Biochemist: The target is a DUF4177 domain-containing protein from Hymenobacter, possibly just one domain of it, and the design is an 85-residue minibinder.

Target: MLKPLILASTLAFTTVSAFAQSPVPAVAAVPVAYQHCLLVSWGDAYASATVQLEYGQKAKTPIQDAQLAQDNEAVAKLGSVVSALNYMSLRGWECISVSTITSKDGAYSSTTSSQVGYLLRRRAQ

Starting binder: SKVRQLYEYLKPKQYKAMANFMRKKNLSLADFRKLNNKPKDRLFDRILKEEGISEDEEGDFSEEELERLSEKFLEMYDRELERRF

Computed backbone of the complex, before any changes:
């Protein structure tokens, strides 16, 4: 006597999916960290200028950024704001702000002296 | 005036000496700003006094005198910076 019970049993669904869709976690944005430095210039805006980097150096403290100390030596030798900016640009730095620091140039000058600060940034490594 | 001519001749040289000293000593502008006096003007006044130069002298220094006086000033300036830091 055939019993066709096997077919009915195999169609019983033991299913389950937990179909409650969990909230998909938001993909966390990775913060973009930037390194900053300041390119400072003194002198005639249309001629050679003295340039220097400011990157948080401090007297009697171990040099914390040897590459920027080297870059500071290099830009100082260039003696031009544009050449210094181009030097830094090739190394991934972008200028994001320019400010002028004006001071009296002393008793014997009728003009004020200007220092120009170029705020540079790049992605931290 | 001679005095103004010399002062303007010195400005770019003094800026360069200051920046060179700061790099040599790993100084920031914040470190340098802690100076309480104005050594540039004080030293310039000292040179005028030692050389017998009146503030109101007319005319120009020769190039040779500009170089001599600027070298004297820069030596005094470097010594003053070394004394302070």
């Amino acid at each position: 006597m055939l019993k066709p019970l096997i077919l009915a049993s195999t169609l019983a669904f033991t299913t389950v999916s937990a179909f409650a869709q969990s909230p998909v976690p938001a993909v966390a944005a990775v913060p973009v960290a930037y390194q900053h430095c300041l390119l400072v210039s003194w002198g005639d805006a249309y001629a050679s200028a003295t340039v220097q980097l400011e990157y948080g150096q401090k007297a009697k403290t171990p040099i914390q950024d040897a590459q920027l100390a080297q870059d500071n030596e290099a830009v100082a030798k260039l003696g031009s704001v544009v050449s210094a900016l181009n030097y830094m640009s090739l190394r991934g730095w972008e200028c994001i702000s320019v400010s002028t620091i004006t001071s009296k140039d002393g008793a014997y000058s009728s003009t004020t002296s200007s220092q120009v600060g170029y705020l540079l940034r790049r992605r931290a490594q | 005036s001679k005095v103004r001519q010399l002062y303007e001749y010195l400005k770019p040289k003094q800026y360069k000496a200051m920046a060179n000293f700061m790099r040599k000593k790993n100084l920031s502008l914040a470190d340098f700003r802690k100076l309480n006096n104005k050594p540039k003007d004080r030293l310039f006044d000292r040179i005028l006094k030692e050389e017998g130069i009146s503030e109101d002298e007319e005319g120009d220094f020769s190039e040779e005198e500009l170089e001599r006086l600027s070298e004297k000033f820069l030596e005094m300036y470097d010594r003053e910076l070394e004394r302070r830091f």

Where is the site?

Structural biologist: It spans target strands bearing W42, T50, Q52 and E54, loops around K58 and Y108, and a helix carrying E73. All structures and binding outcomes here are computed from a model's assessment of the interface, not measured. Each mutant is compared with the parent sequence, the best design so far.

Biochemist: Does K11R/K25R/K40A hold the target more firmly than the parent sequence?

Structural biologist: No, less firmly, by prediction. Binder K11 in helix 1 and K40 in helix 3 both form salt bridges with target D105. Arginine keeps the charge but hardly reaches it, and alanine loses contact, which plausibly explains the drop. Position 25 stays marginal.

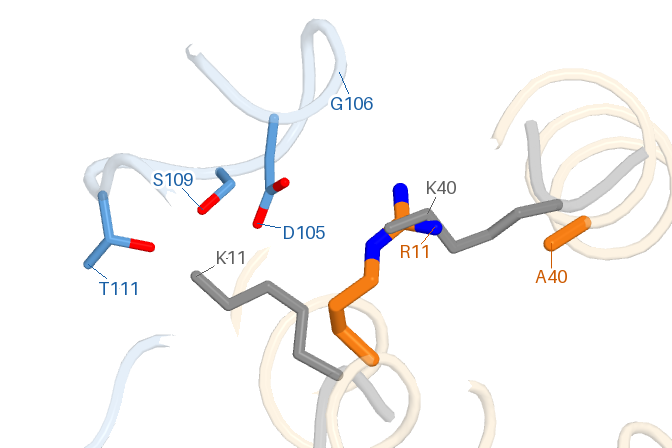
K11R and K40A near target D105, with old side chains gray, new ones orange and target residues blue. These views use one predicted model apiece and draw its polar contacts as dashes; the text follows the consensus of the predictions, so the two can differ.

Biochemist: Is N20D/D31E tolerated without loss of affinity?

Structural biologist: Yes, and predicted affinity even improves, so this becomes the parent sequence. In helix 2, the longer glutamate keeps the hydrogen bond to the backbone of target A59 and also lies against target K58, a complementary charge. Binder F85 gains contact with target A59. D20 has no steady contact, though its contribution cannot be separated out.

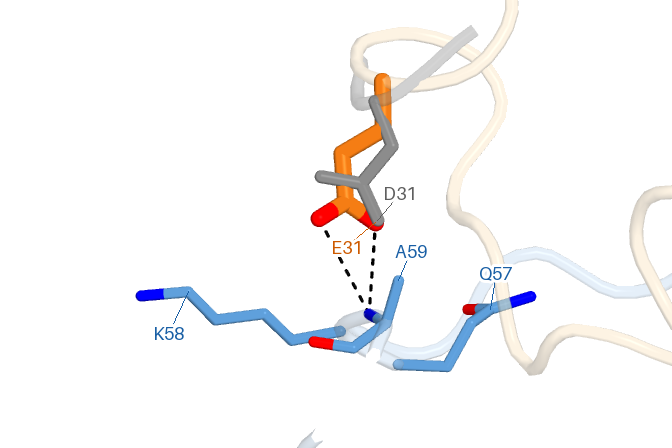
D31E beside target Q57, K58 and A59.

Biochemist: Where does K16M/R23L stand?

Structural biologist: Far behind the parent sequence in predicted binding, with no reliable pose. Binder K16 only grazes target T50, but R23, also in helix 1, rests on target N72, E73 and A76 and forms a salt bridge with E73. Leucine cannot pair with that charge, a likely cost.

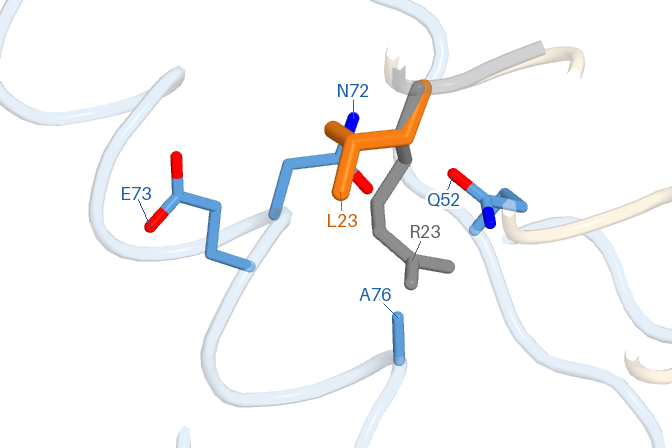
R23L near target N72, E73 and A76.

Biochemist: Before I order K16H/E31A, does it hurt binding?

Structural biologist: Yes, predicted binding suffers badly. Histidine grazes target T50 much as lysine does, while alanine gives up both target K58 and the A59 hydrogen bond. Binder Y15 and M22 also lose some packing. I suspect the missing carboxylate.

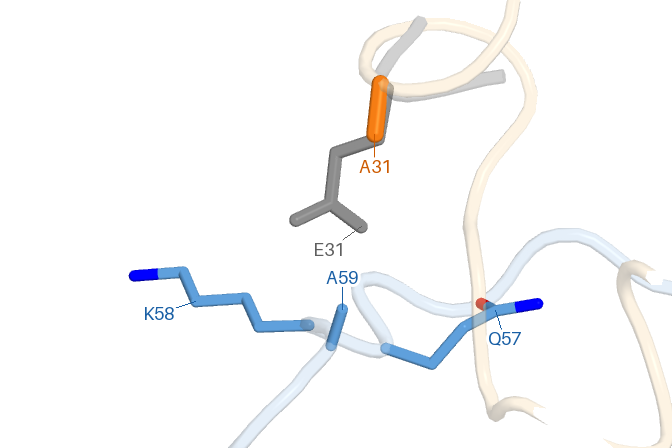
E31A beside target K58 and A59.

Biochemist: Does E8Q/P12R/E55D raise, lower or preserve binding?

Structural biologist: It lowers predicted binding. In helix 1, Q8 gains a hydrogen bond to target S109 and R12 makes no steady contact. Binder loop residue E55 packs against and hydrogen-bonds to target Y108, and aspartate, perhaps too short, does neither. Binder K40 also loses its salt bridge.

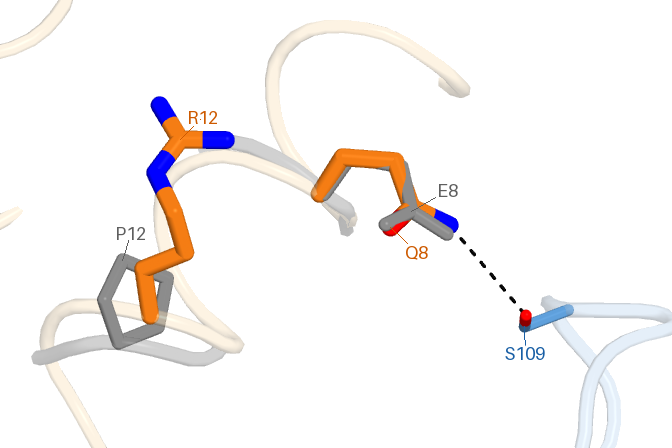
E8Q and P12R with target S109.

Biochemist: What does Y15H/A19S/M22H do to complex formation?

Structural biologist: It is predicted to be strongly disfavoured. Along helix 1, H15 keeps target W42 but loses T50, while H22 loses W42 and gains a hydrogen bond to target Q52. S19 makes only glancing contacts. Smaller or more polar side chains probably cover this strand surface less well.

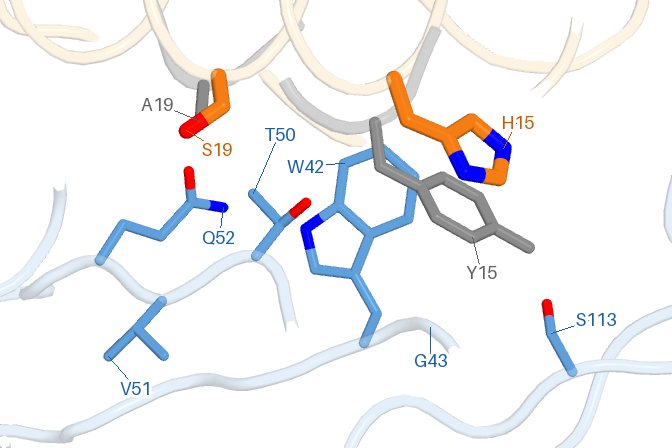
Y15H and A19S near target W42, T50 and Q52.

Biochemist: Is the target bound more firmly with A19L/K25N?

Structural biologist: No, much less firmly in the model. Leucine reaches target W42, T50 and Q52, which alanine at most brushes, but binder M22 loses W42. Position 25 remains peripheral. Bulk at 19 may crowd its neighbour, so added contact need not help.

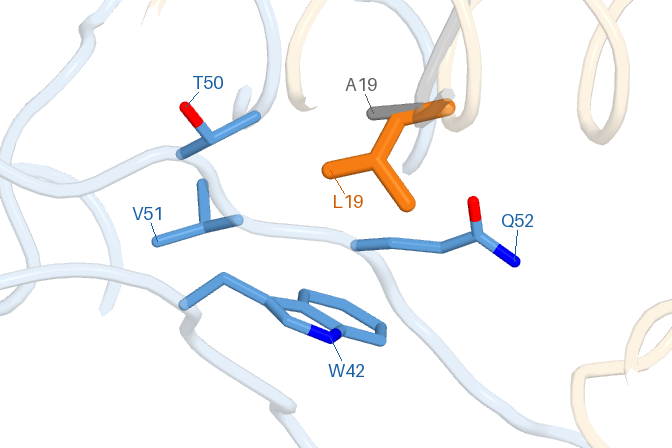
A19L against target W42, T50 and Q52.

Biochemist: Can the binder take R4G/E31K without losing affinity?

Structural biologist: No, predicted affinity falls sharply. Glycine removes a hydrogen bond to target S110 and may loosen helix 1. Lysine at 31 loses target K58 and A59, plausibly because it brings a positive charge toward K58 and cannot accept a backbone hydrogen bond.

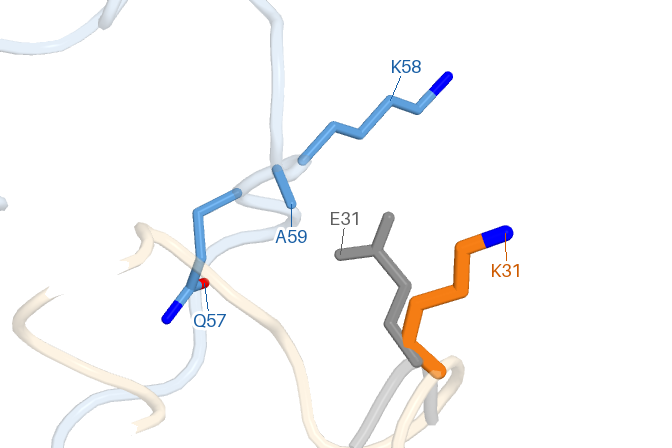
E31K beside target K58 and A59.

Biochemist: How does K11F/Y15V/E31R compare with the parent sequence?

Structural biologist: It is predicted to fall far behind, and the model cannot place it convincingly. Phenylalanine cannot reproduce K11's polar bonds to target D105, S109 and T111. Valine lacks Y15's broad ring for target W42 and T50, and arginine reverses the charge beside target K58. Any could be responsible.

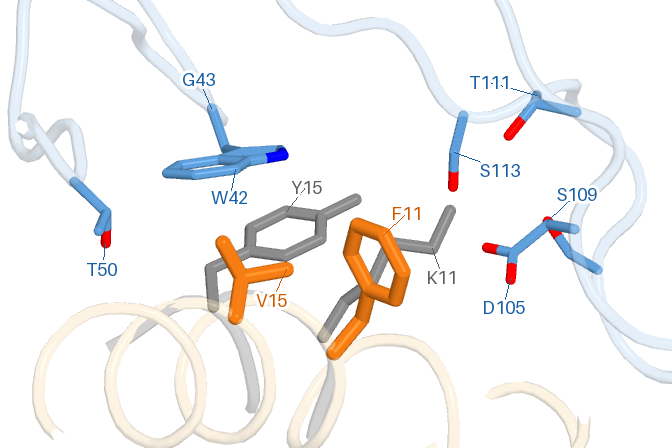
K11F and Y15V laid onto the earlier design's pose, near target W42, T50 and D105.

Biochemist: Would L29Y/E31D/F44L harm binding?

Structural biologist: No, it is predicted to be essentially neutral, and the parent sequence stays. Y29 in helix 2 keeps the backbone hydrogen bond to target E54 and packs against target W42 and Q115. L44 in helix 3 still meets target Y108. D31 only skims target K58, so the tyrosine's new packing may offset a loss.

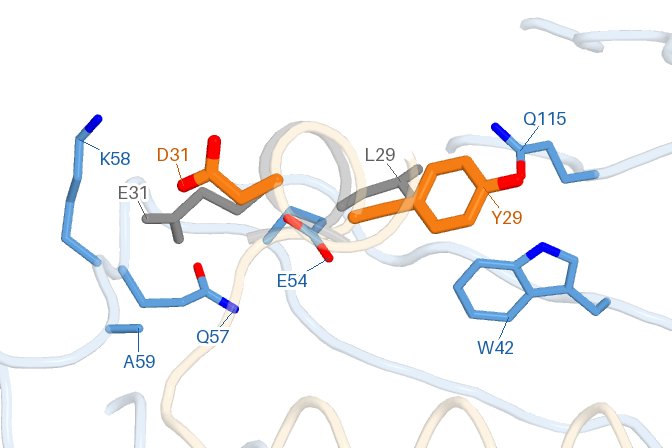
L29Y and E31D near target W42, E54, K58 and Q115.

Biochemist: Which way does M22Y/P39S/E55D move binding?

Structural biologist: Steeply down, by prediction, leaving no trustworthy pose. Tyrosine may be too rigid and bulky where flexible M22 fits against target W42 and Q52. Aspartate again shortens the side chain serving target Y108. P39, in helix 3, has no steady contact to lose.

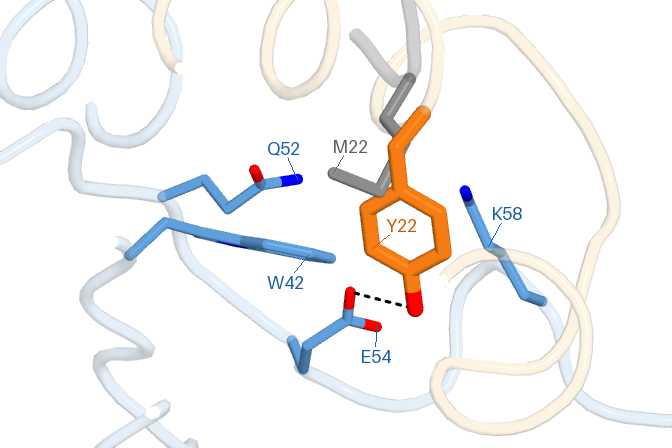
M22Y near target W42 and Q52.

Biochemist: What is the prediction for complex formation with K11T/E31W/K40D?

Structural biologist: Strongly disfavoured, with no dependable docked structure. Both lysines that pair with target D105 are gone, and D40 could repel it. Tryptophan also removes the acid beside target K58. Lost charge complementarity is a reasonable inference.

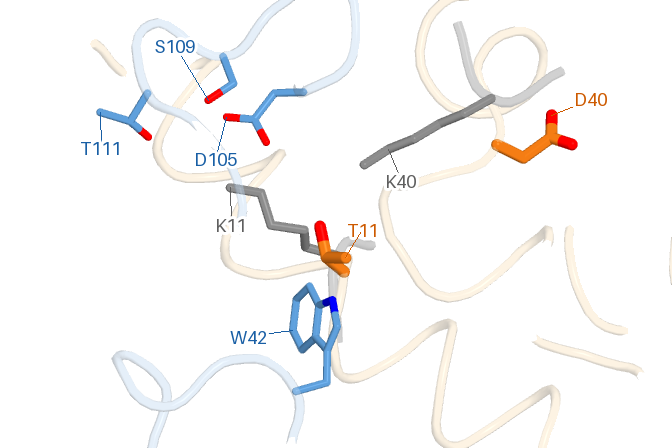
K11T and K40D near target D105, S109 and T111.

Biochemist: Does E8Q/K16R tighten the hold on the target?

Structural biologist: No, the modelled hold is about as firm, so neither substitution is kept. Q8 hydrogen-bonds to target S109, which E8 only brushes, and R16 grazes target T50 as lysine does. Binder K11 loses its bond to target T111 and K40 its salt bridge, so that bridge alone seems not to be decisive.

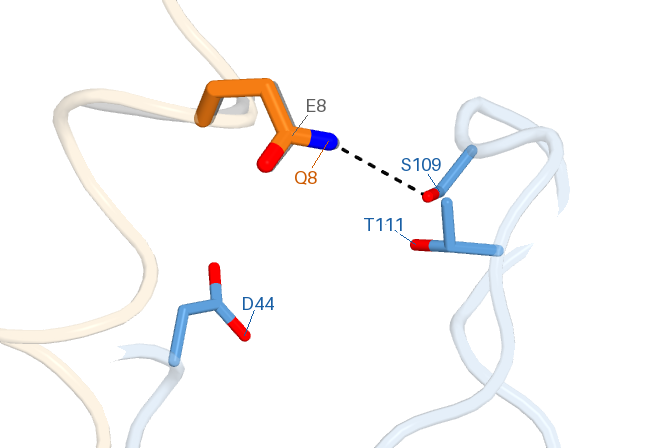
E8Q near target S109 and T111.

Biochemist: Does affinity survive A19S/K34D/R42K?

Structural biologist: Yes, it is predicted to improve, and this mutant becomes the parent sequence. Serine adds a hydrogen bond to target Q52 with little extra bulk. Binder K16 gains a backbone hydrogen bond to target T50, and binder S28 settles against target Q57. D34 in helix 2 and K42 in helix 3 make no steady contact, like the residues they replace. Serine is the visible explanation, although it is not isolated and does not rescue the earlier double-histidine mutant.

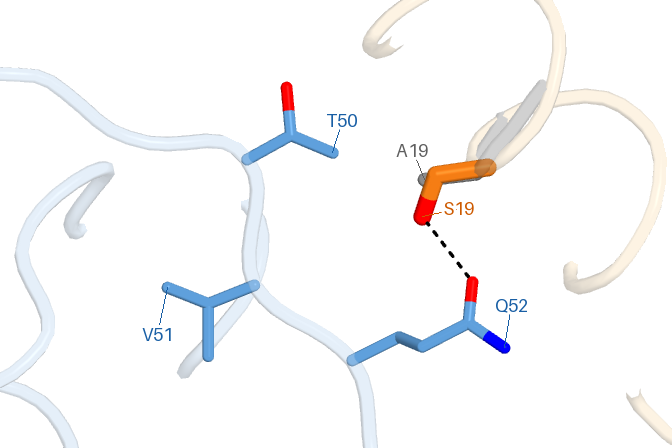
A19S beside target T50, V51 and Q52.

Biochemist: Where does N36A/D41E rank against that parent sequence?

Structural biologist: Far behind in predicted binding. Binder loop position 36 makes no steady contact either way, and position 41 in helix 3 only skirts target D105 and G106. Binder M18 loses target W42 and K40 loses D105, but the substituted residues' own contacts do not explain so large a fall.

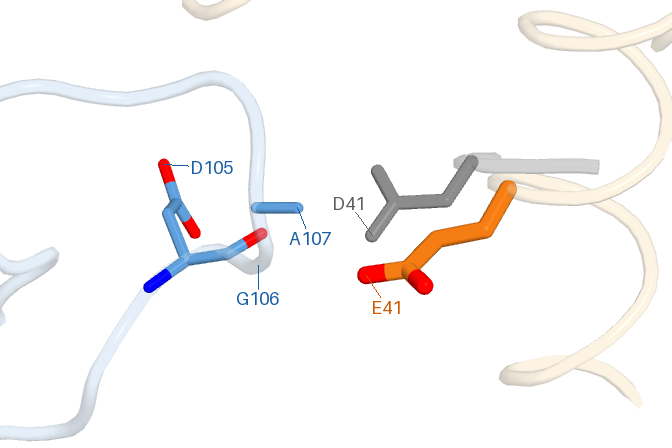
D41E near target D105, G106 and A107.

Biochemist: If I order S19A/P39L, should I expect weaker binding?

Structural biologist: Yes, binding is predicted to suffer. Alanine loses the hydrogen bond to target Q52, binder K16 loses its backbone bond to target T50, and M22 leaves target W42. Position 39 stays out of contact. This supports a role for the serine hydroxyl, though replacing proline may matter too.

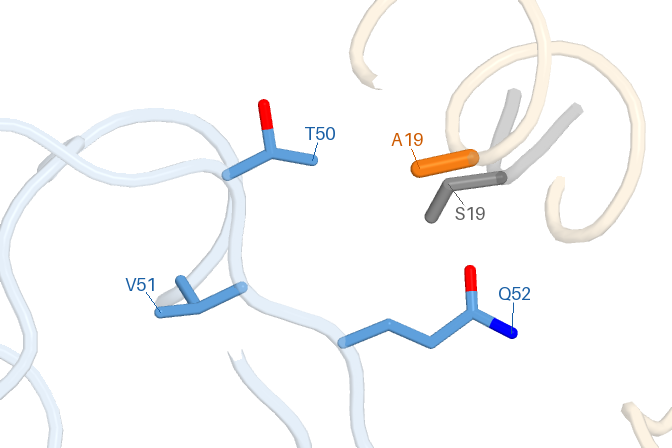
S19A beside target T50, V51 and Q52.

Biochemist: Does S28M/E55N increase, reduce or maintain binding?

Structural biologist: It greatly reduces predicted binding, and no credible pose emerges. Both positions lie in binder loops. Methionine may not fit where little S28 meets target Q57, and asparagine is shorter than the glutamate that reaches target Y108.

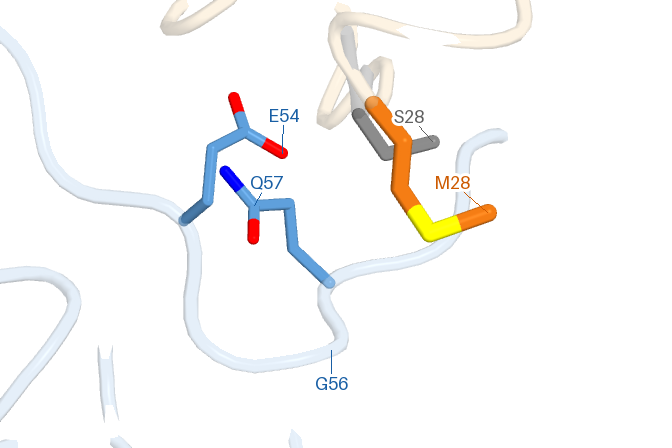
S28M laid onto the earlier design's pose, near target E54, G56 and Q57.

Biochemist: How does S19A/R33Q/N36A affect complex formation?

Structural biologist: The prediction strongly disfavours it. Alanine at 19 again forfeits the hydrogen bond to target Q52. Positions 33, in helix 2, and 36 have no steady target contact before or after, so the size of the drop is unexplained. Both mutants containing N36A fare badly, hinting at a role in the binder's own shape.

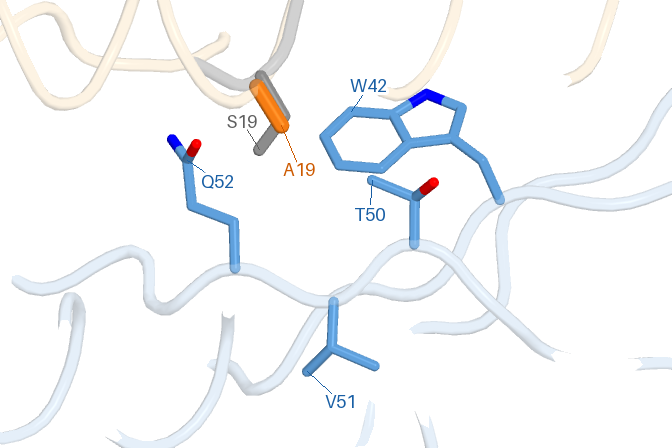
S19A near target W42, T50 and Q52.

Biochemist: Does R4S/Y15Q/L27S bind more firmly than the parent sequence?

Structural biologist: No, far less firmly, as modelled. Q15 only brushes target W42 and T50, where tyrosine packs, and loop residue S27 loses leucine's packing on target A59. Position 4 gives up only marginal contacts. Binder K16 loses its backbone bond and M22 slips from target Q52. Reduced nonpolar coverage is the likely cause.

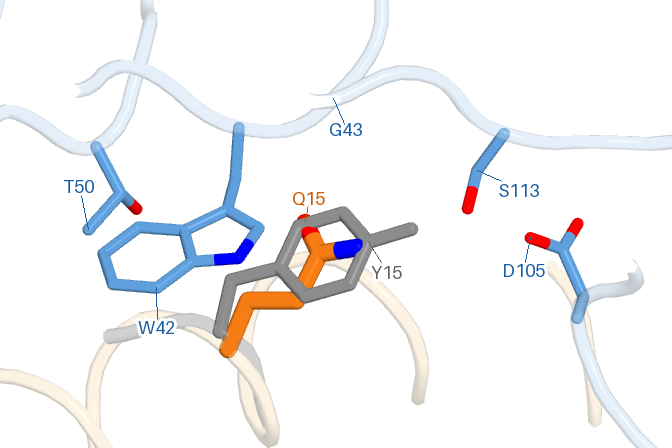
Y15Q near target W42, G43 and T50.

Biochemist: Which design comes out best overall?

Structural biologist: The one carrying A19S/N20D/D31E/K34D/R42K. Its predicted binding is far better than the starting design's, and its interface is modelled with confidence.

Final binder: SKVRQLYEYLKPKQYKAMSDFMRKKNLSLAEFRDLNNKPKDKLFDRILKEEGISEDEEGDFSEEELERLSEKFLEMYDRELERRF

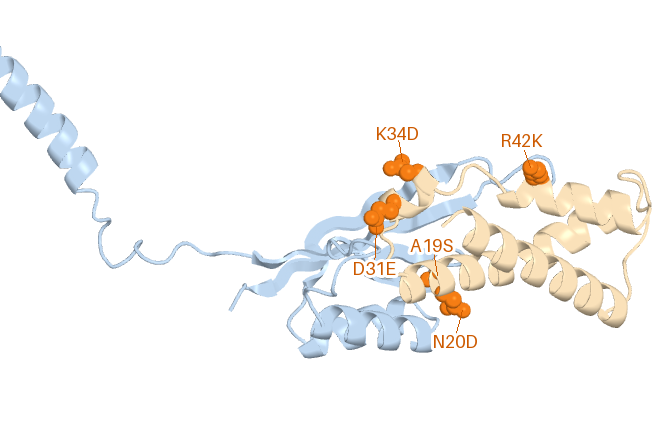
The whole final complex, with the target pale blue, the binder pale orange and side chains that differ from the start as orange spheres.

Biochemist: So what does this target want from a binder?

Structural biologist: The predictions favour nonpolar coverage of target W42 by binder Y15, M18 and M22, with a small hydrogen-bonding serine at 19 facing target Q52. They favour complementary charges: binder K11 and K40 near target D105, R23 against target E73, and an acid at 31, preferably glutamate, beside target K58 and A59. Binder N26, L27 and S28 follow the target's Q57 to A59 loop, while L29 bonds through its backbone to target E54. Target Y108 is surrounded by binder V3, Y7, F44, D45, L48 and E55, and that glutamate's length appears useful.

Tyrosine at 29 and leucine at 44 seem tolerated in combination. The predictions argue against losing the ring size of Y15, putting bulk at 19, replacing M22 with rigid rings, shortening E55, or removing or reversing the paired charges. Since every mutant combines substitutions, these preferences for individual positions remain inferences.